User: The target is a PIN domain-containing protein from Bacteroidota.

Target sequence: MLYQVIIVVDTNIIFSGVLNPNGRISDLLLNSFQSFDFYAPTFILEELKKHRGKLLQISKLEEHELDFIQGVIIKKVKLIDIENISSKIWEKSLNLVHDVDEFDAPFIALSLQLKSPLWTGDKKLIRGLNKKGFNLVLDTKTISKMR

Starting binder sequence: NDDETDAETEARVARRVRSLIREQQRLGKPFDPAFTWRVKMTIRTMFDEAGLPNAFPLFEASWARVAAYMKAN

A model of the two together, with the target as the first chain:
């Protein structure tokens, strides 16, 4: 394939890949480089650090095992500093997510900036954005079919 | 900090916000929408994690004060 489709990934997609290393999400993240070019805001690094204890508890991994898996997955994702997203795009993102979930603003902003889909498993976010006519949000089943 | 009072949580939040604002100003950066969002979410997260019975009203009051300050400066 000569061209990759740009896909923005949210925090929970990254968490799912880490927590289920043999699952569909992990396979998509690790083995789709011919189909997809994955992007995320650098904000996800802060989220991984913040939730480290929870990730260790749920995964039942040792610390070095978690670090290894996170490192492998993060190497597949291009990280964009949210300061590189224009104020106009940020304001559009905030307007879209204001009454849905404001924590998702940087992911929607990056999706808007790159004119590319957001990959999320968050059904509340998908429904809220779809009600507003924003449909560039794709679930794992759709991403899998696109590979 | 499961035992923090409302006032203690508010003080801790205020210290974190002052730190964020001082660093932004030290770097010569404006209070743009991305920074504004980061401050707002930091405040919201800190009140949520404090486990207070009425965390959301406290978050709203704190954010209102901080937003007014940032708009004026």
């Amino acid at each position: 394939m000569l061209y990759q489709v740009i896909i923005v990934v949210d925090t929970n997609i990254i968490f799912s890949g880490v927590l289920n290393p043999n699952g569909r999400i992990s396979d998509l993240l690790l083995n789709s480089f011919q189909s997809f070019d994955f992007y995320a805001p650098t904000f996800i690094l802060e989220e991984l650090k913040k939730h480290r204890g929870k990730l260790l508890q749920i995964s039942k991994l040792e610390e070095h095992e978690l670090d290894f898996i996170q490192g492998v997955i993060i190497k597949k994702v291009k990280l964009i500093d949210i300061e590189n997203i224009s104020s106009k795009i940020w304001e559009k993102s905030l307007n879209l997510v204001h009454d849905v979930d404001e924590f998702d603003a940087p992911f929607i902003a990056l999706s808007l900036q790159l004119k590319s889909p957001l990959w999320t498993g968050d059904k509340k976010l998908i429904r809220g954005l779809n009600k507003k006519g924003f449909n560039l949000v794709l679930d794992t089943k759709t991403i899998s079919k696109m590979r | 900090n499961d035992d923090e009072t409302d006032a203690e949580t508010e003080a801790r939040v205020a210290r974190r916000v002052r730190s964020l604002i001082r660093e932004q100003q030290r770097l010569g950066k404006p209070f743009d929408p991305a920074f504004t969002w980061r401050v707002k979410m930091t405040i919201r997260t800190m009140f949520d994690e404090a486990g207070l019975p009425n965390a959301f009203p406290l978050f709203e009051a704190s954010w209102a004060r901080v937003a007014a300050y940032m708009k004026a400066n």

Advisor: All structures and binding effects discussed here come from model predictions, and none is an experimental measurement.

User: What does M41Q do to the starting binder?

Advisor: It weakens the modelled interaction. M41, on the binder's second helix, rests against target E102 and F103, and with glutamine there the complex cannot be placed reliably. A polar amide is probably a poor substitute for methionine beside an aromatic ring. The starting design remains the incumbent, the best so far and the basis for the next mutant.

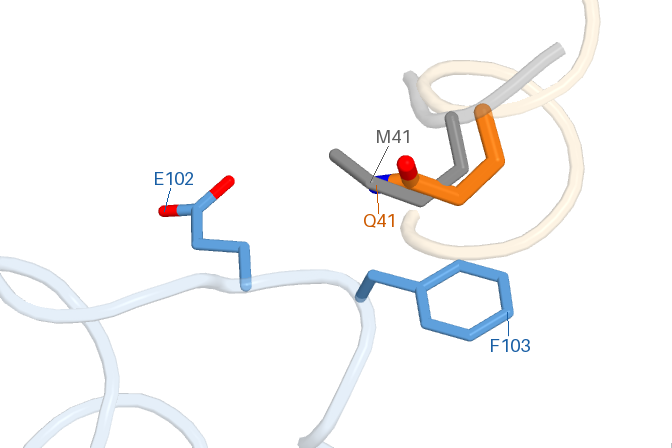
M41Q beside target E102 and F103, with the old side chain in gray, the new one in orange and target residues in blue. Throughout, dashed lines are the polar contacts of just the one model drawn; some don't hold up in repeat predictions, and the text doesn't count them.

User: How about R38M+K40A, on the same helix?

Advisor: The modelled interaction gets weaker, so the incumbent stays. Binder R38 forms a salt bridge with target E46, while K40 lies along target E102 and pairs with its charge. The mutant gives no dependable binding arrangement. Removing positive charges that face acidic residues is a plausible cause, but the loss cannot be assigned to either change.

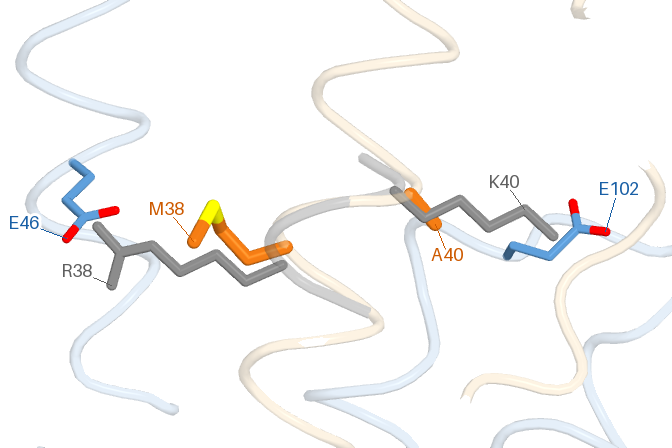
R38M+K40A, shown with target E46 and E102.

User: And K40R by itself?

Advisor: Predicted strength is about the same. Arginine keeps the salt bridge to target E102, though without lysine's close packing against it. Either positive side chain seems to serve here, and the incumbent keeps K40.

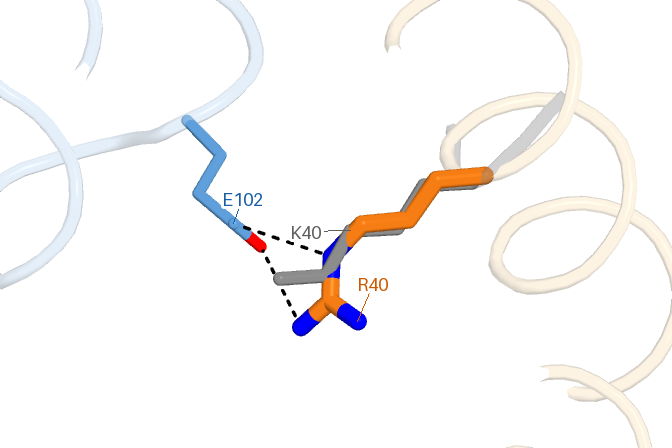
K40R next to target E102.

User: What happens with Q24R, in the binder's first helix?

Advisor: The modelled interaction gets stronger. Q24 has no consistent partner on the target, whereas arginine forms a salt bridge with target E83, which binder K29 also engages from the loop. The extra length and positive charge probably let this position reach an acidic group that glutamine leaves unused. This mutant becomes the incumbent.

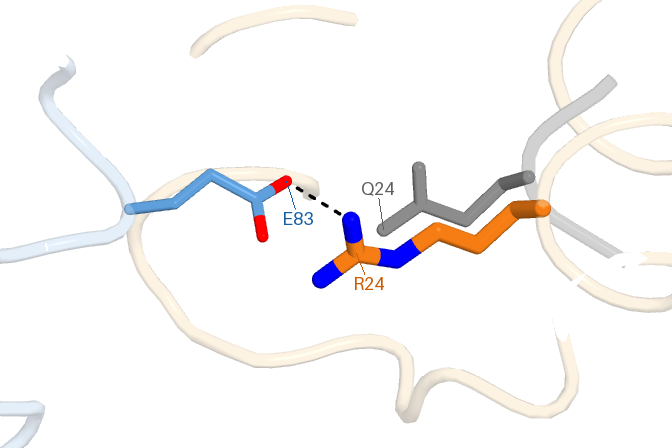
Q24R and target E83.

User: What comes of adding A34R+T45S?

Advisor: The modelled interaction holds roughly level. Like alanine, binder R34 sits against target I82 and W90, and it adds hydrogen bonds to the backbone of target E83 and I85. Further along the second helix, S45 replaces threonine's packing on target K50 with a hydrogen bond.

Binder P33 also gains a backbone hydrogen bond with target W90 while leaving target S87, and binder R44 pairs with target D101. These new polar contacts bring no net gain, perhaps because they only replace bonds to water. Neither change is kept.

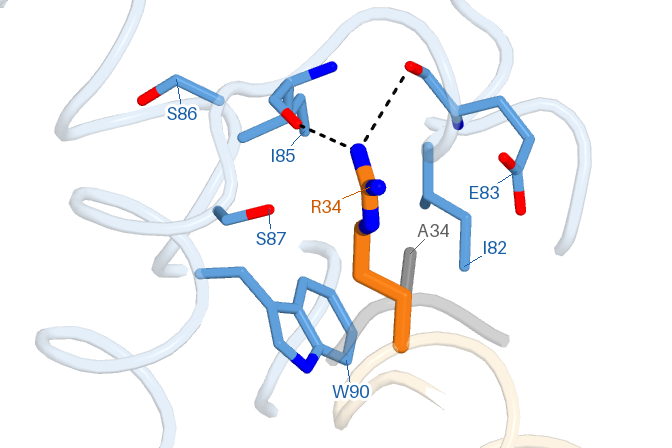
A34R among target I82, E83, I85, S86, S87 and W90.

User: How does P33L+K40E fare?

Advisor: This pair makes the modelled interaction weaker and is dropped. Binder P33, near the start of the second helix, touches target S87, W90 and E91; leucine keeps W90 and E91 but exchanges S87 for L94. E40 puts a negative charge beside target E102, where there was a salt bridge. Binder R44 also shifts from target F103 to D101. Repulsion at position 40 is a likely contributor, so leucine's own effect remains unknown.

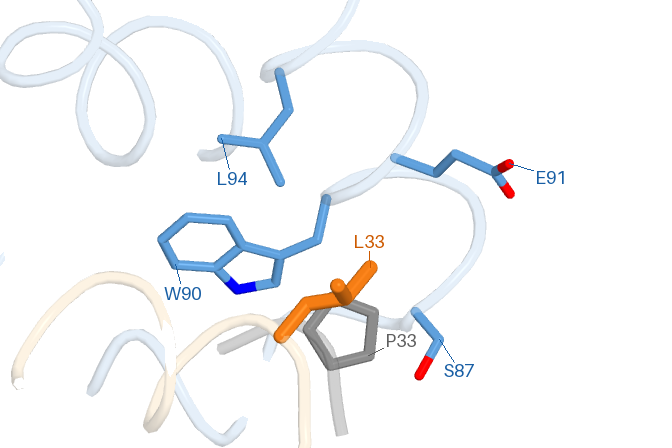
P33L with target S87, W90, E91 and L94.

User: What about R38E+K40E?

Advisor: The modelled interaction gets much weaker, and no trustworthy pose emerges. In this incumbent, binder R38 has no regular target contact, while K40 still lies against target E102 and pairs with it. Reversing both charges presumably sets the helix against an acidic surface, though the share of each change is unclear. The incumbent stands.

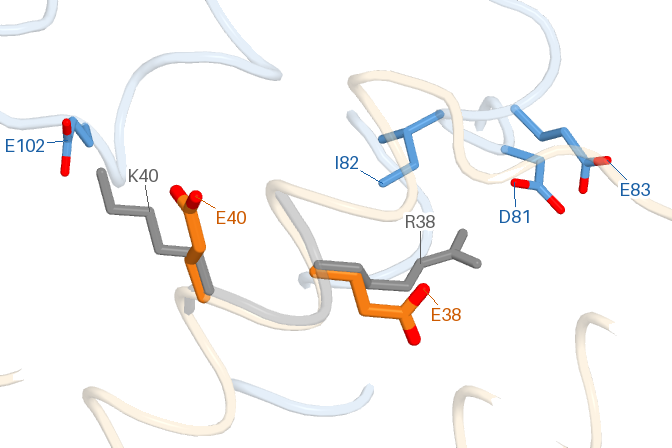
R38E+K40E, drawn with target D81, I82, E83 and E102.

User: Does T45S do anything alone?

Advisor: It makes no real difference to the modelled interaction. Serine again trades packing on target K50 for a hydrogen bond. Binder E49 gains a salt bridge to that lysine, and binder R44 loses its contact with target F103. The gains and losses may cancel, and T45 stays.

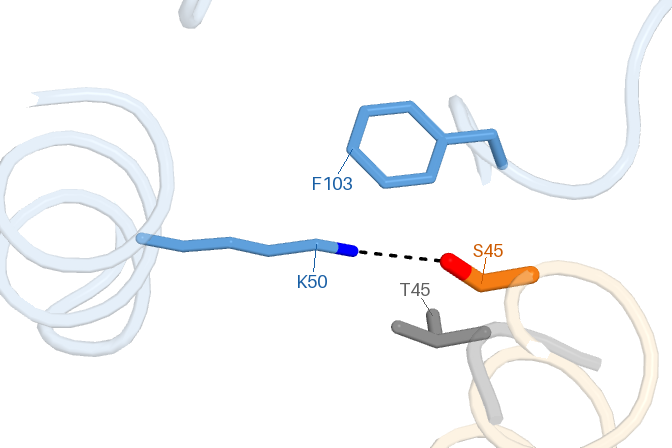
T45S near target K50 and F103.

User: What is the effect of R24Q+K29R?

Advisor: A weaker modelled interaction. Back as glutamine, binder position 24 only grazes target E83, while R29 in the loop preserves the salt bridge that lysine makes there. Binder R38 regains target E46, but binder A34 and R44 come away from target I82 and F103, respectively. The result fits the earlier benefit of R24, although K29R is not tested separately. The incumbent is retained.

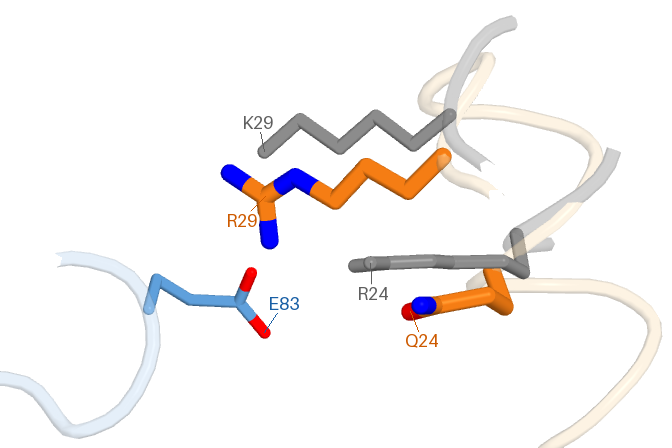
R24Q+K29R around target E83.

User: And E8D, early in the first helix?

Advisor: With this change the modelled interaction gets stronger. Neither glutamate nor the shorter aspartate at binder position 8 makes lasting contact with the target, so the contacts do not explain the gain. The new incumbent carries D8 along with R24.

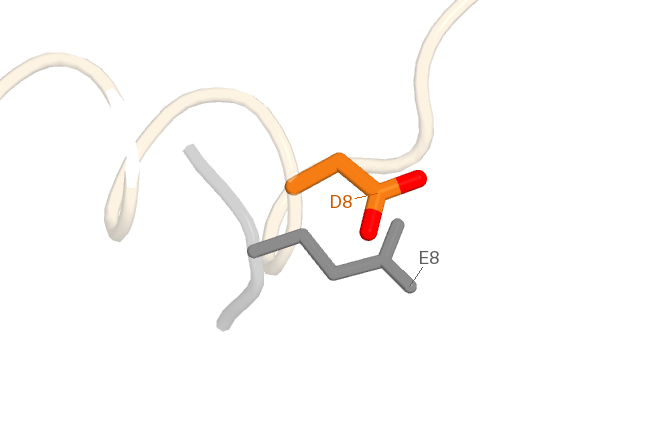
E8D, with no target residue near enough to be drawn.

User: How does T45S behave in this new background?

Advisor: The modelled interaction is essentially unchanged. Here binder T45 only brushes target K50 and F103. Serine forms its hydrogen bond to K50, and binder R44 again leaves F103. Either small hydroxyl side chain appears acceptable, and the incumbent keeps threonine.

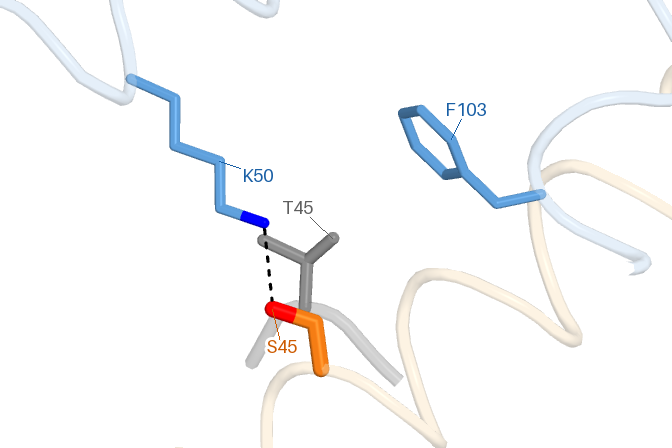
T45S alongside target K50 and F103.

User: What does K40V do?

Advisor: The modelled interaction weakens. Valine is short and uncharged, and it loses both the packing and the salt bridge that lysine makes with target E102. Binder W37 also loses target A105, and binder R44 moves from target F103 to D101. Since arginine is tolerated, position 40 appears to need a long, positive side chain. K40 stays.

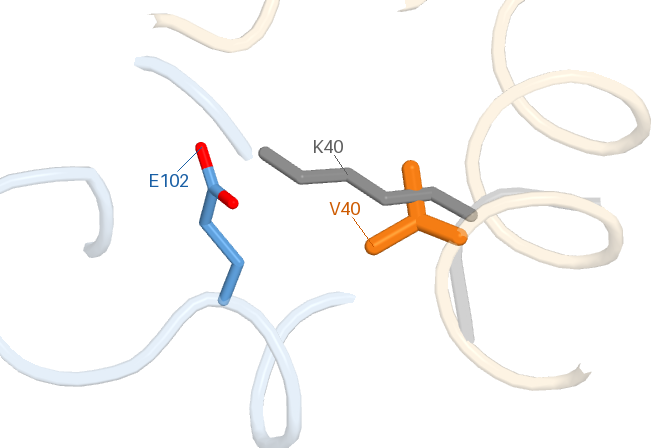
K40V opposite target E102.

User: And if the binder gets P33G?

Advisor: The result is a weaker modelled interaction. Proline's ring lies against target S87, W90 and E91, and glycine has no side chain to hold those contacts. Its flexibility may also loosen the start of the helix. Binder R44 gains a salt bridge with target D101, but that does not make up the loss, and the change is discarded.

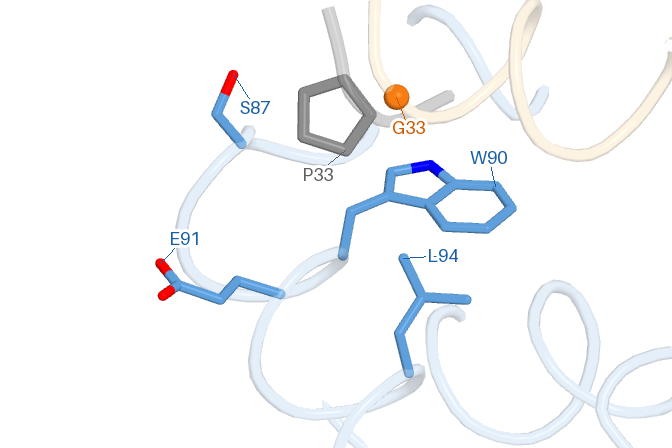
P33G facing target S87, W90, E91 and L94.

User: How does R44L compare with the incumbent?

Advisor: Its modelled interaction is far weaker, so R44 stays. Binder R44 leans on target F103, whereas leucine finds no stable partner. That contact alone hardly explains such a drop, since T45S loses it at no evident cost. Arginine can also pair with target D101, as it does in several mutants, so its charge and reach may matter more than its packing.

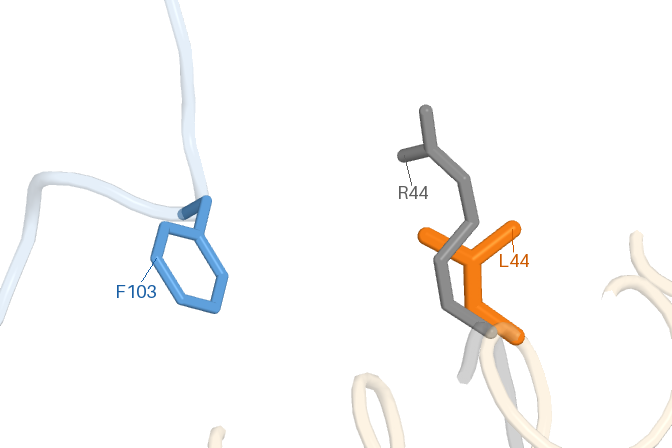
R44L near target F103.

User: What about A34E?

Advisor: The modelled interaction gets weaker. Binder A34 nestles against target I82 and W90. Glutamate keeps W90, loses I82 and brings a negative charge close to target E83. Arginine is tolerated here in the A34R+T45S mutant, which suggests that charge is more of a problem than size. The incumbent keeps alanine.

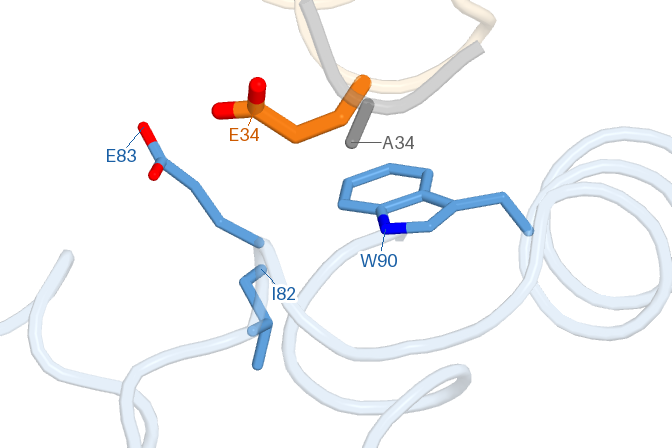
A34E with target I82, E83 and W90.

User: What does P33I give?

Advisor: It gives a stronger modelled interaction. Isoleucine touches the same target residues as proline, S87, W90 and E91. Around it, binder A34 gains contact with target E83, binder R44 switches from target F103 to D101, and binder W37 loses target A105. The branched hydrocarbon may cover the surface around W90 better, consistent with the cost of glycine, although the contacts do not establish that. I33 joins D8 and R24 in the incumbent.

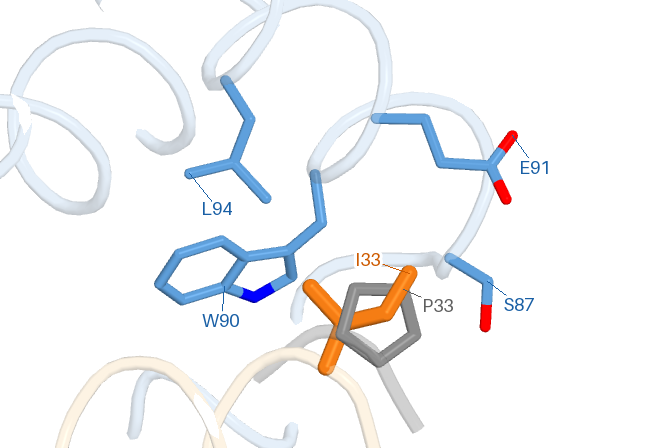
P33I against target S87, W90, E91 and L94.

User: And D32S+D48E on top of that?

Advisor: Together they strengthen the modelled interaction. D32, in the binder loop just before the second helix, has no settled target contact, while serine forms a hydrogen bond with target E83. Binder position 48 stays out of regular contact with either side chain. Replacing an acid near E83 with a hydrogen-bond donor is a plausible explanation, but neither change is isolated. Both go into the incumbent.

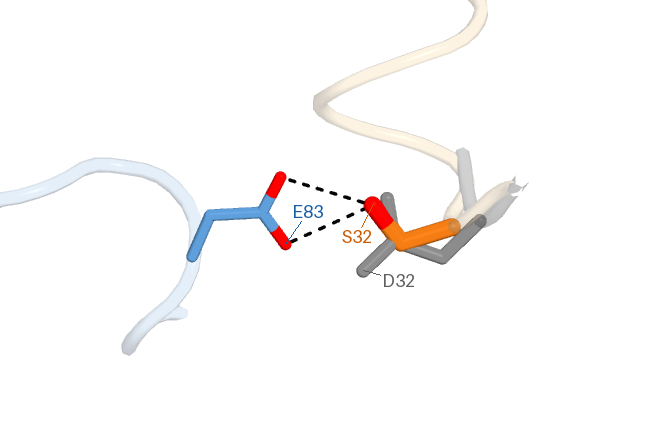
D32S beside target E83.

User: What happens with W37A?

Advisor: The modelled interaction becomes much weaker. Binder W37 sets its large ring among target F43, I82, W90, F103 and P106, and makes a hydrogen bond to the backbone of target E102. With alanine, no convincing pose is found. A methyl group can neither fill that hydrophobic space nor supply the ring's hydrogen bond, so tryptophan is probably the central anchor. It stays.

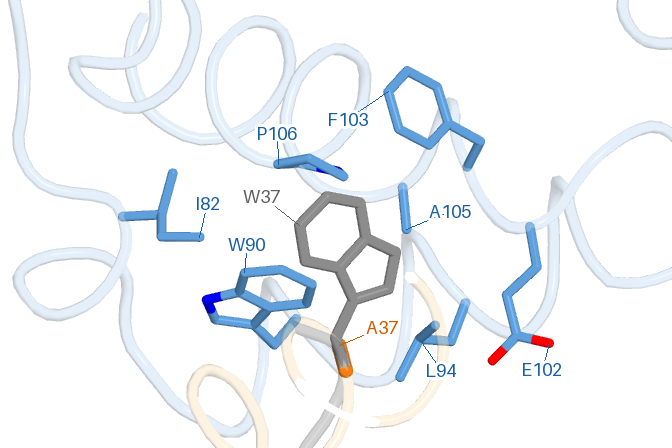
W37A laid onto the earlier design's pose, with target I82, W90, L94, E102, F103, A105 and P106.

User: How does R24K+A34V turn out?

Advisor: The modelled interaction comes out weaker, leaving the incumbent in place. Despite its positive charge, binder K24 does not hold the salt bridge to target E83. V34 touches target I82, E83 and W90, as alanine does. Nearby, binder I33 gains target L94, and binder W37 exchanges target I82 for A105. Lysine's shorter reach could be responsible, but so could valine nudging its neighbours.

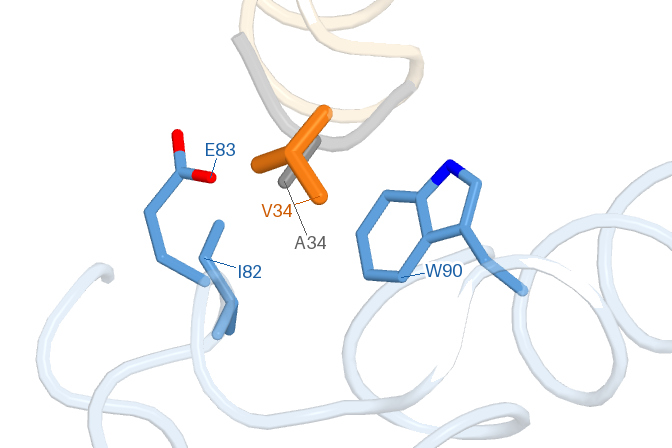
A34V next to target I82, E83 and W90.

User: Which design is best overall?

Advisor: It is the incumbent carrying E8D+Q24R+D32S+P33I+D48E. Its modelled interaction is much stronger than the starting binder's, and its interface is predicted with confidence.

Final binder sequence: NDDETDADTEARVARRVRSLIRERQRLGKPFSIAFTWRVKMTIRTMFEEAGLPNAFPLFEASWARVAAYMKAN

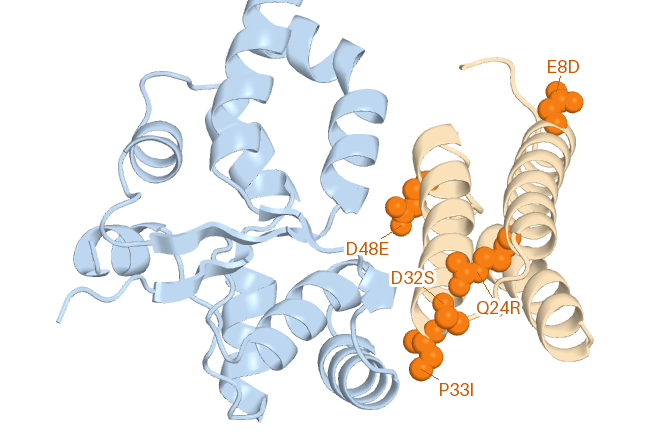
The whole final complex, with the target in pale blue, the binder in pale orange and side chains that differ from the start as orange spheres.

User: So what does this target want from a binder?

Advisor: The predictions favor a helix with a hydrophobic centre, flanked by positive side chains that meet the target's acids. Binder W37 anchors it among target F43, I82, W90, F103 and P106. Binder position 33 does best with isoleucine against target W90, with alanine sufficient at neighbouring position 34. At binder position 41, methionine suits target E102 and F103 better than glutamine does.

Around that centre, the predictions favor binder R24 reaching target E83, lysine or arginine at binder position 40 for target E102, and binder R44 near target D101 and F103. Binder S32 also bonds to E83, though its benefit is seen only together with D48E. The final model includes salt bridges from binder R38 to target E46 and from binder E49 to target K50, but these come and go between designs. Binder position 45 accepts threonine or serine, and the gain from D8 has no explanation in the contacts.

The changes to avoid, on these predictions, are stripping the side chain from binder position 33 or 37, putting uncharged hydrocarbon side chains at 40 or 44, and placing acidic residues close to target E83 or E102.